Redesigning a minibinder against PE35

The target is the PE family immunomodulator PE35 from Mycobacterium tuberculosis.

Target sequence: MEKMSHDPIAADIGTQVSDNALHGVTAGSTALTSVTGLVPAGADEVSAQAATAFTSEGIQLLASNASAQDQLHRAGEAVQDVARTYSQIDDGAAGVFA

Starting binder sequence: SSELEKLLEEQKKLNEEQIKYYKEGEKLAEEIKKKGGDVDDKIKELQEIIDKLRELNKKLEEVVKKLKEFLS

The two are predicted to dock like this:
């Protein structure tokens, strides 16, 4: 069983996972907001209905993306917490070195 | 640590692919706004991008599951 015992690389990985999740939320929100209103002037009725249906799907994807990235953000925090906990225990004993 | 590095690399690849599709979607949305008239084919292209992004979201959720299993 490979635990993240006392590994500063693991804490850095956790931080990167959480940062990547924030970038994914931002990119998704920007992109999916830009597609919610795609009824161009002069569109015929069939095209307008298709654009409306697509907007509904885009809103659902926005929510799904936010949920997935939030789960990743929390998982990255959990990696950080586990790695920091082992570091804090080790620093408590080793803090006298430095 | 090797498993965490693999999961981080997988997350990075999935995020990069997601961002690529988001950018393509934004470009198609701008084309739709400019064209006017019949845009059904462009809407279908956007639908395909949405489907790929849904698939990528599911893959990101699998990365979460693997991270949780690694931590447990």
């Amino acid at each position: 069983m490979e635990k993240m015992s006392h590994d500063p690389i693991a804490a850095d990985i956790g931080t990167q996972v959480s940062d990547n999740a924030l970038h994914g939320v931002t990119a998704g929100s920007t992109a999916l907001t830009s597609v919610t209103g795609l009824v161009p002037a002069g569109a015929d009725e069939v095209s307008a209905q298709a654009a409306t249906a697509f907007t509904s799907e885009g809103i659902q994807l926005l929510a799904s993306n936010a949920s997935a990235q939030d789960q990743l953000h929390r998982a990255g925090e959990a990696v950080q917490d586990v790695a920091r906990t082992y570091s804090q225990i080790d620093d408590g004993a080793a803090g006298v070195f430095a | 640590s090797s498993e965490l590095e693999k999961l981080l690399e997988e997350q990075k690849k999935l995020n990069e692919e997601q961002i690529k599709y988001y950018k393509e979607g934004e470009k198609l949305a701008e084309e739709i706004k400019k064209k006017g008239g019949d845009v059904d084919d462009k809407i279908k292209e956007l639908q395909e991008i949405i489907d790929k992004l849904r698939e990528l979201n599911k893959k990101l959720e699998e990365v979460v599951k693997k991270l949780k299993e690694f931590l447990s």

Every structure here, and every verdict on whether a change strengthens, weakens or maintains binding, is computed rather than measured.

The first variant modeled is N15K with Y22L, and it appears to impair binding. In the starting binder's first helix, N15 hydrogen-bonds to the backbone of target N20, while Y22 lies against target A27, G28, A31 and L32 and hydrogen-bonds to target N65. The variant cannot be placed reliably on the target, so there are no new contacts to read, and neither change can be blamed alone. The starting design remains the incumbent.

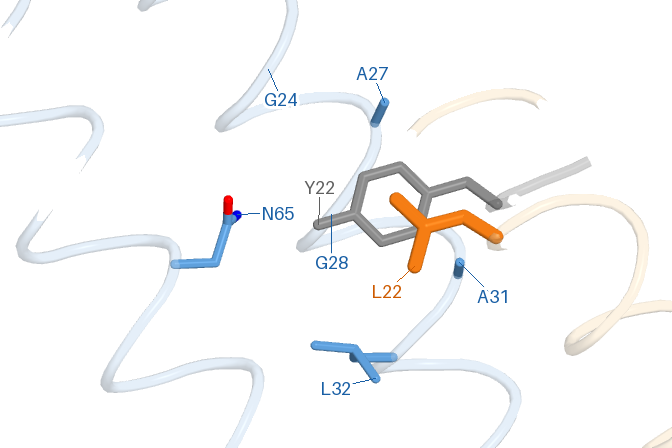
Binder Y22L beside target G24, A27, G28, A31, L32 and N65, with the old side chain gray, the new one orange and target residues blue. Here and below, any dashes link polar atoms that lie close in one sampled model; only those that persist from model to model count as bonds in the text.

Within the binder, pairing Y22L with L60E decreases predicted affinity. Besides losing the tyrosine ring, this variant puts a charge in the second helix where L60 touches target L72. Again no dependable pose emerges. The shared Y22L is a suspect, but a carboxylate beside a leucine could be costly too.

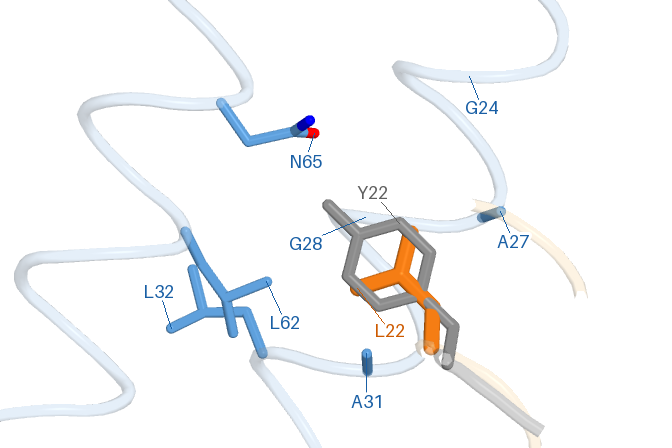
Binder Y22L with target A27, G28, A31, L32, L62 and N65.

With E26Q and I50L, the modeled complex seems more tightly bound. Binder Q26, in the first helix, rests on target A31 just as the glutamate does. In the second helix, binder L50 keeps the isoleucine's contacts with target F54 and L61 and adds target E57. Leucine may fit that largely hydrophobic patch better, or a neutral amide may suit the alanine, but the two effects are not separated. Both changes pass into the new incumbent.

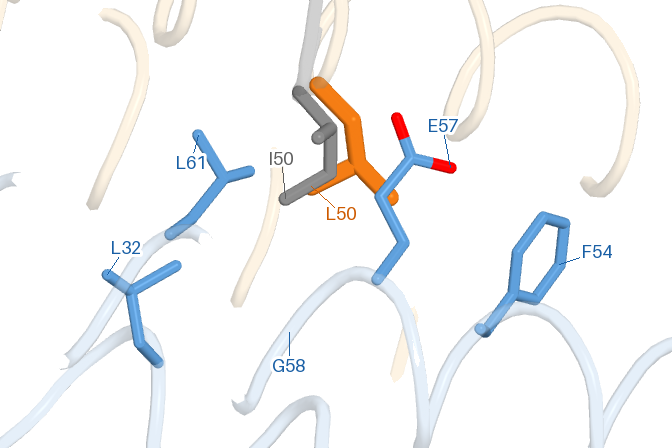
Binder I50L among target L32, F54, E57, G58 and L61.

The bottom line on I19D is improved predicted binding. This first-helix position only grazes target A27 with either side chain, and elsewhere binder I43 loses contact with target A50, so the contacts do not explain the gain. Aspartate may simply suit the edge of the interface better than isoleucine. I19D joins the incumbent.

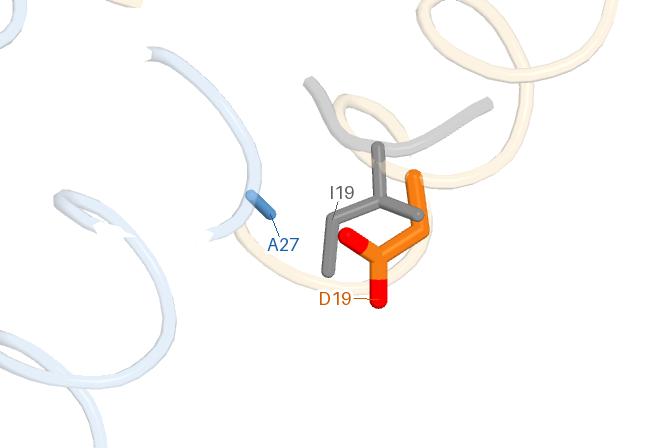
Binder I19D next to target A27.

As for K12N, the binder is predicted to bind about as well as before. The lysine, in the first helix, only brushes target Q16 and N20, whereas the asparagine hydrogen-bonds to N20. Binder A29 and K33 also pick up target S34, but binder Q18 loses its hydrogen bond to target N65. The gains and the loss may cancel, and the incumbent keeps K12.

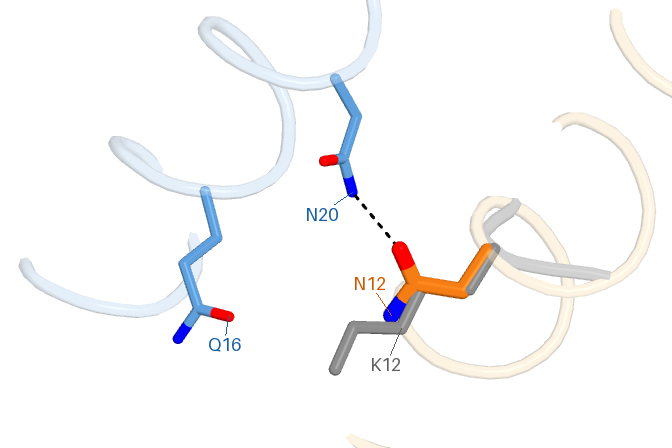
Binder K12N with target Q16 and N20.

Here is what Y22V does to this binder: it sharply lowers computed affinity. Valine still touches target A27 and A31 but no longer reaches G28 or L32. Nearby, binder Q18, Q26 and A29 let go of target N65, A31 and L38, respectively, although some new contacts form elsewhere. A short, branched side chain probably cannot cover the shallow alanine and glycine surface as a ring does. Y22 stays.

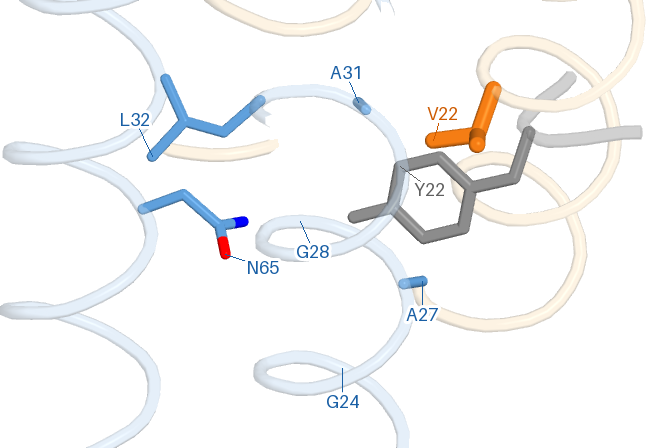
Binder Y22V against target G24, A27, G28, A31, L32 and N65.

What is modeled in this case is Q18H, and it appears to impair binding severely. In the incumbent, Q18 reaches from the first helix to hydrogen-bond with target N65 and Q69; with histidine, the binder's placement becomes uncertain. My inference is that a rigid imidazole cannot reproduce the reach and geometry of the glutamine amide. The change is dropped.

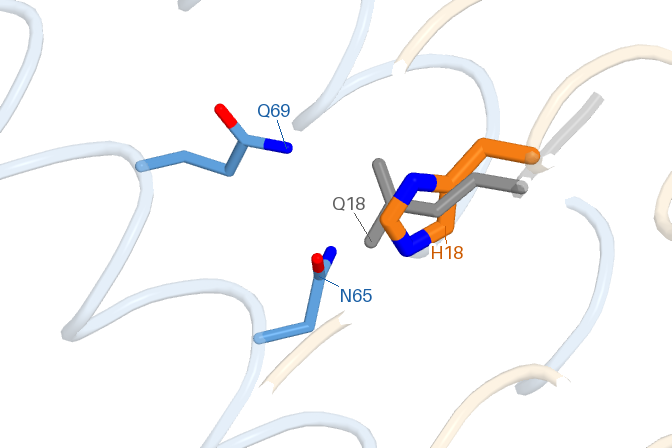
Binder Q18H with target N65 and Q69.

Within the binder's first helix, E16K decreases the expected affinity. Neither side chain makes a lasting contact with the target, so any effect is probably indirect. Binder L46, V63 and L71 lose packing against target V35, L72 and A78, respectively, and binder D40 gains a hydrogen bond to target S47 while approaching the like charge of target D44. How the charge reversal would cause these shifts is unclear. The incumbent keeps E16.

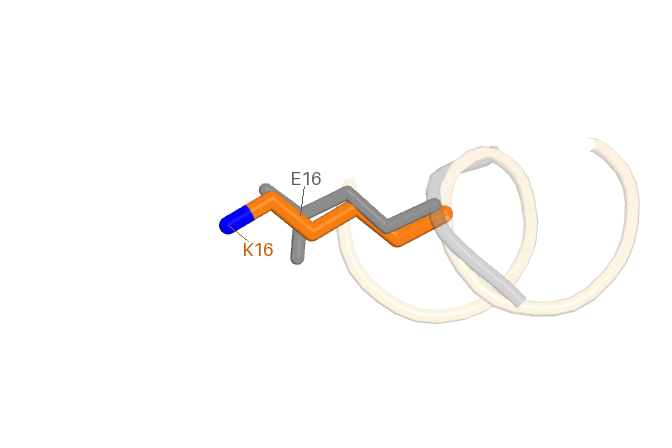
Binder E16K, with no target residue near enough to be drawn.

With Q11A, the predicted complex seems more tightly bound. The glutamine, in the first helix, packs against target V17 and N20 and hydrogen-bonds to N20 and the V17 backbone. Alanine gives up those side-chain contacts and bonds to target N20 through its own backbone. Around it, binder E5 now touches target I13, binder K12 bonds to target Q16, and binder N15 switches from the backbone of target N20 to its side chain, though some packing on target V35 and L38 is lost. The smaller residue may let this stretch of helix settle more comfortably. Q11A is carried forward.

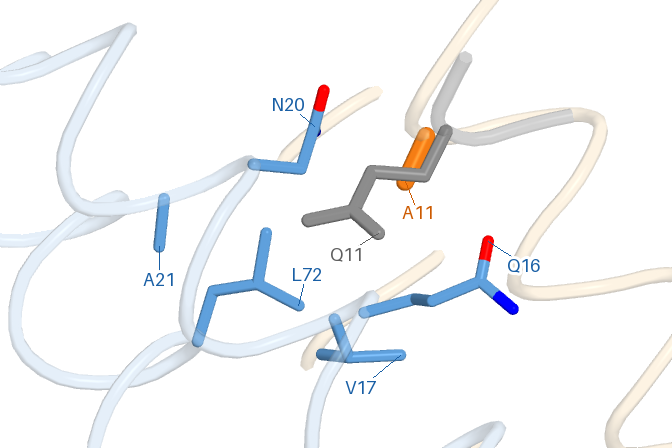
Binder Q11A among target Q16, V17, N20, A21 and L72.

The bottom line on N15K alone is much poorer predicted binding. The incumbent's N15 hydrogen-bonds to target N20 and packs against both N20 and H23, while lysine retains only H23. The backbone bond from binder A11 to target N20 goes too, and new contacts with target N65 and L38 apparently do not compensate. A compact amide seems to fit here better than a long, charged chain, and N15 stays.

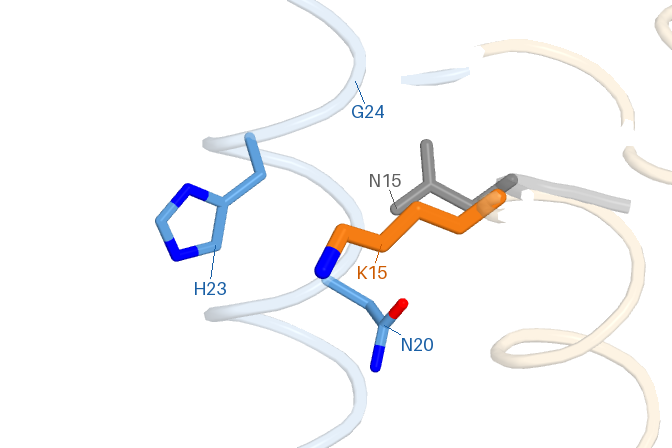
Binder N15K with target N20, H23 and G24.

As for Y22F, the binder ends up with about the same computed affinity. Phenylalanine covers target A27, G28, A31 and L62, as tyrosine does in the incumbent. The tyrosine is no longer hydrogen-bonded to target N65 at this stage, which fits the idea that the ring matters and the hydroxyl is dispensable. The incumbent is unchanged.

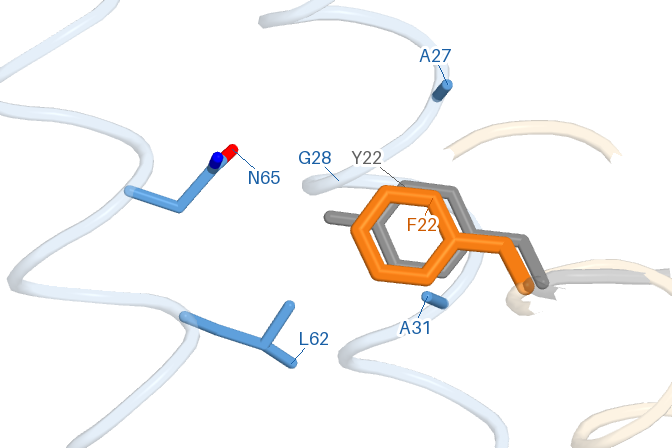
Binder Y22F against target A27, G28, A31, L62 and N65.

Here is what N57I does: it lowers predicted affinity. From the second helix, binder N57 packs against target L61 and N65 and hydrogen-bonds to target S64 and N65. Isoleucine still touches S64 and N65 but cannot bond to them, so it probably covers polar groups without offering them a partner. N57 is retained.

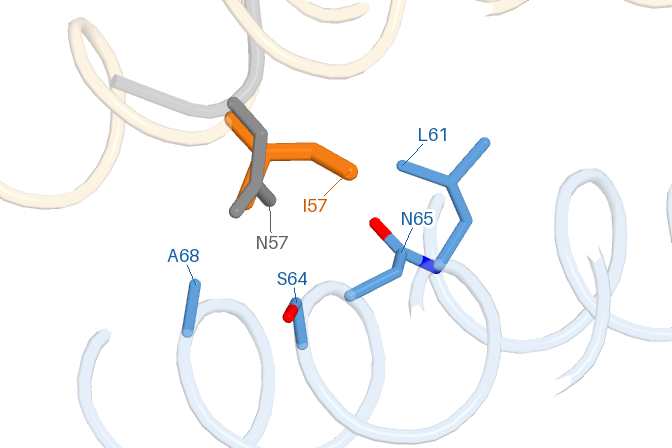
Binder N57I among target L61, S64, N65 and A68.

Modeled next is K12H, and it appears to weaken binding greatly. Histidine trades the lysine's hydrogen bond to target Q16 for bonding and packing with target N20. Farther away, the binder's N-terminal end gains contacts, but binder R54 loses its salt bridge to target E57, and binder I32 and I43 lose target L38 and A51, respectively. Asparagine here also bonds to target N20, without penalty in an earlier incumbent, so the trouble may be the bulkier ring shifting the binder. K12 stays.

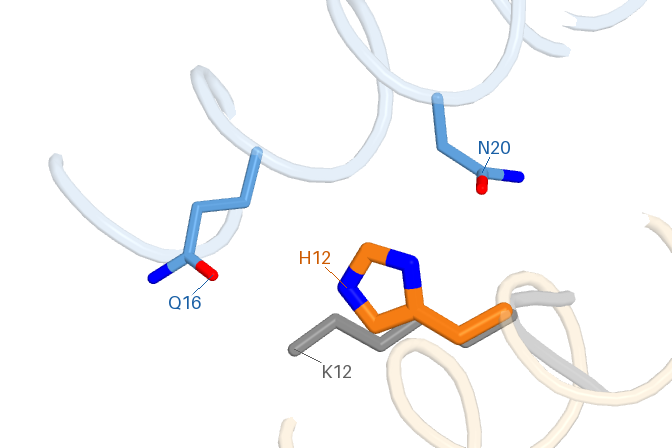
Binder K12H with target Q16 and N20.

Within the binder, combining Y22F with D38N does not appreciably alter predicted affinity. The ring keeps the same target partners. In the loop between the helices, binder D38 sits near the like charge of target D44; asparagine removes that pairing and makes no stable contact itself, while binder G37 gains a backbone hydrogen bond to target A41. Since Y22F alone is neutral, relieving this repulsion seems to be worth little. Neither change is kept.

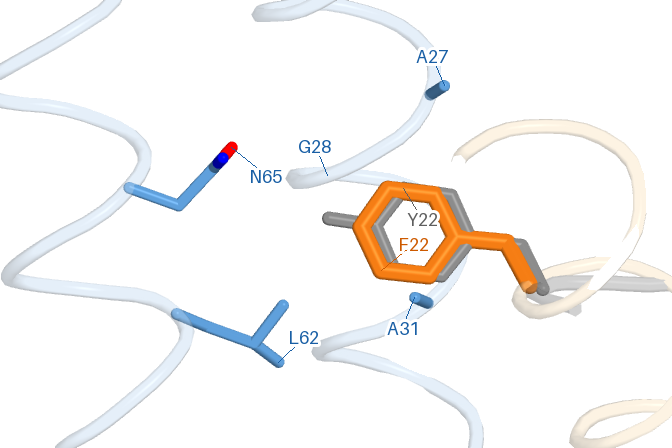
Binder Y22F beside target A27, G28, A31, L62 and N65.

With Y22I, the modeled complex seems far more loosely bound. Tyrosine spans target A27, G28, A31 and L62, whereas the isoleucine variant yields no trustworthy pose. Taken with the valine and phenylalanine results, this suggests that hydrophobicity alone is insufficient and that the site favors a broad, flat ring. The incumbent stands.

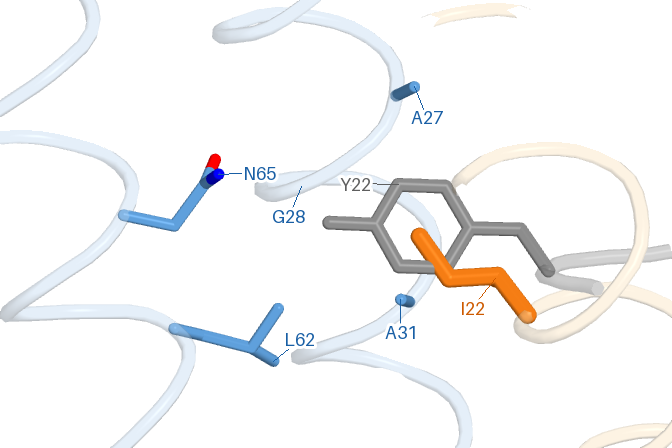
Binder Y22I with target A27, G28, A31, L62 and N65.

The best design overall carries Q11A, I19D, E26Q and I50L. It is predicted to bind far better than the starting design, and its interface is modeled with moderate confidence.

Final binder sequence: SSELEKLLEEAKKLNEEQDKYYKEGQKLAEEIKKKGGDVDDKIKELQEILDKLRELNKKLEEVVKKLKEFLS

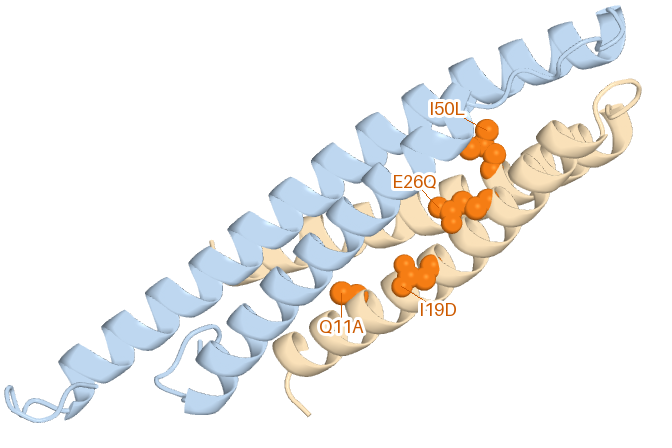
The whole final complex, with the target pale blue, the binder pale orange and the side chains that differ from the start as orange spheres.

Against PE35, the predictions favor two helices that match hydrophobic patches with packing and polar patches with hydrogen bonds. On the binder's first helix, that means tyrosine or phenylalanine at 22 over target A27, G28 and A31, glutamine at 18 for target N65, and asparagine at 15 and a small alanine at 11 beside target N20. Binder K12 bonds to target Q16, and aspartate is preferred to isoleucine at 19, where it bonds to target H23 in the final model.

On the second helix, they favor binder N57 facing target S64 and N65. Binder L50 sits against target F54 and L61, though its benefit is seen only together with binder Q26. The model also places binder L4 and L8 on target I13, binder R54 in a salt bridge with target E57, and binder V64, L67 and L71 along target L72, A75 and V79, but no variant tests these positions.

The predictions argue against aliphatic replacements at binder position 22, histidine at 12 or 18, lysine at 15 or 16, and isoleucine at 57. Above all, they favor keeping an aromatic ring on the target's alanine and glycine patch, with amide side chains at binder positions 15, 18 and 57 to meet its asparagines.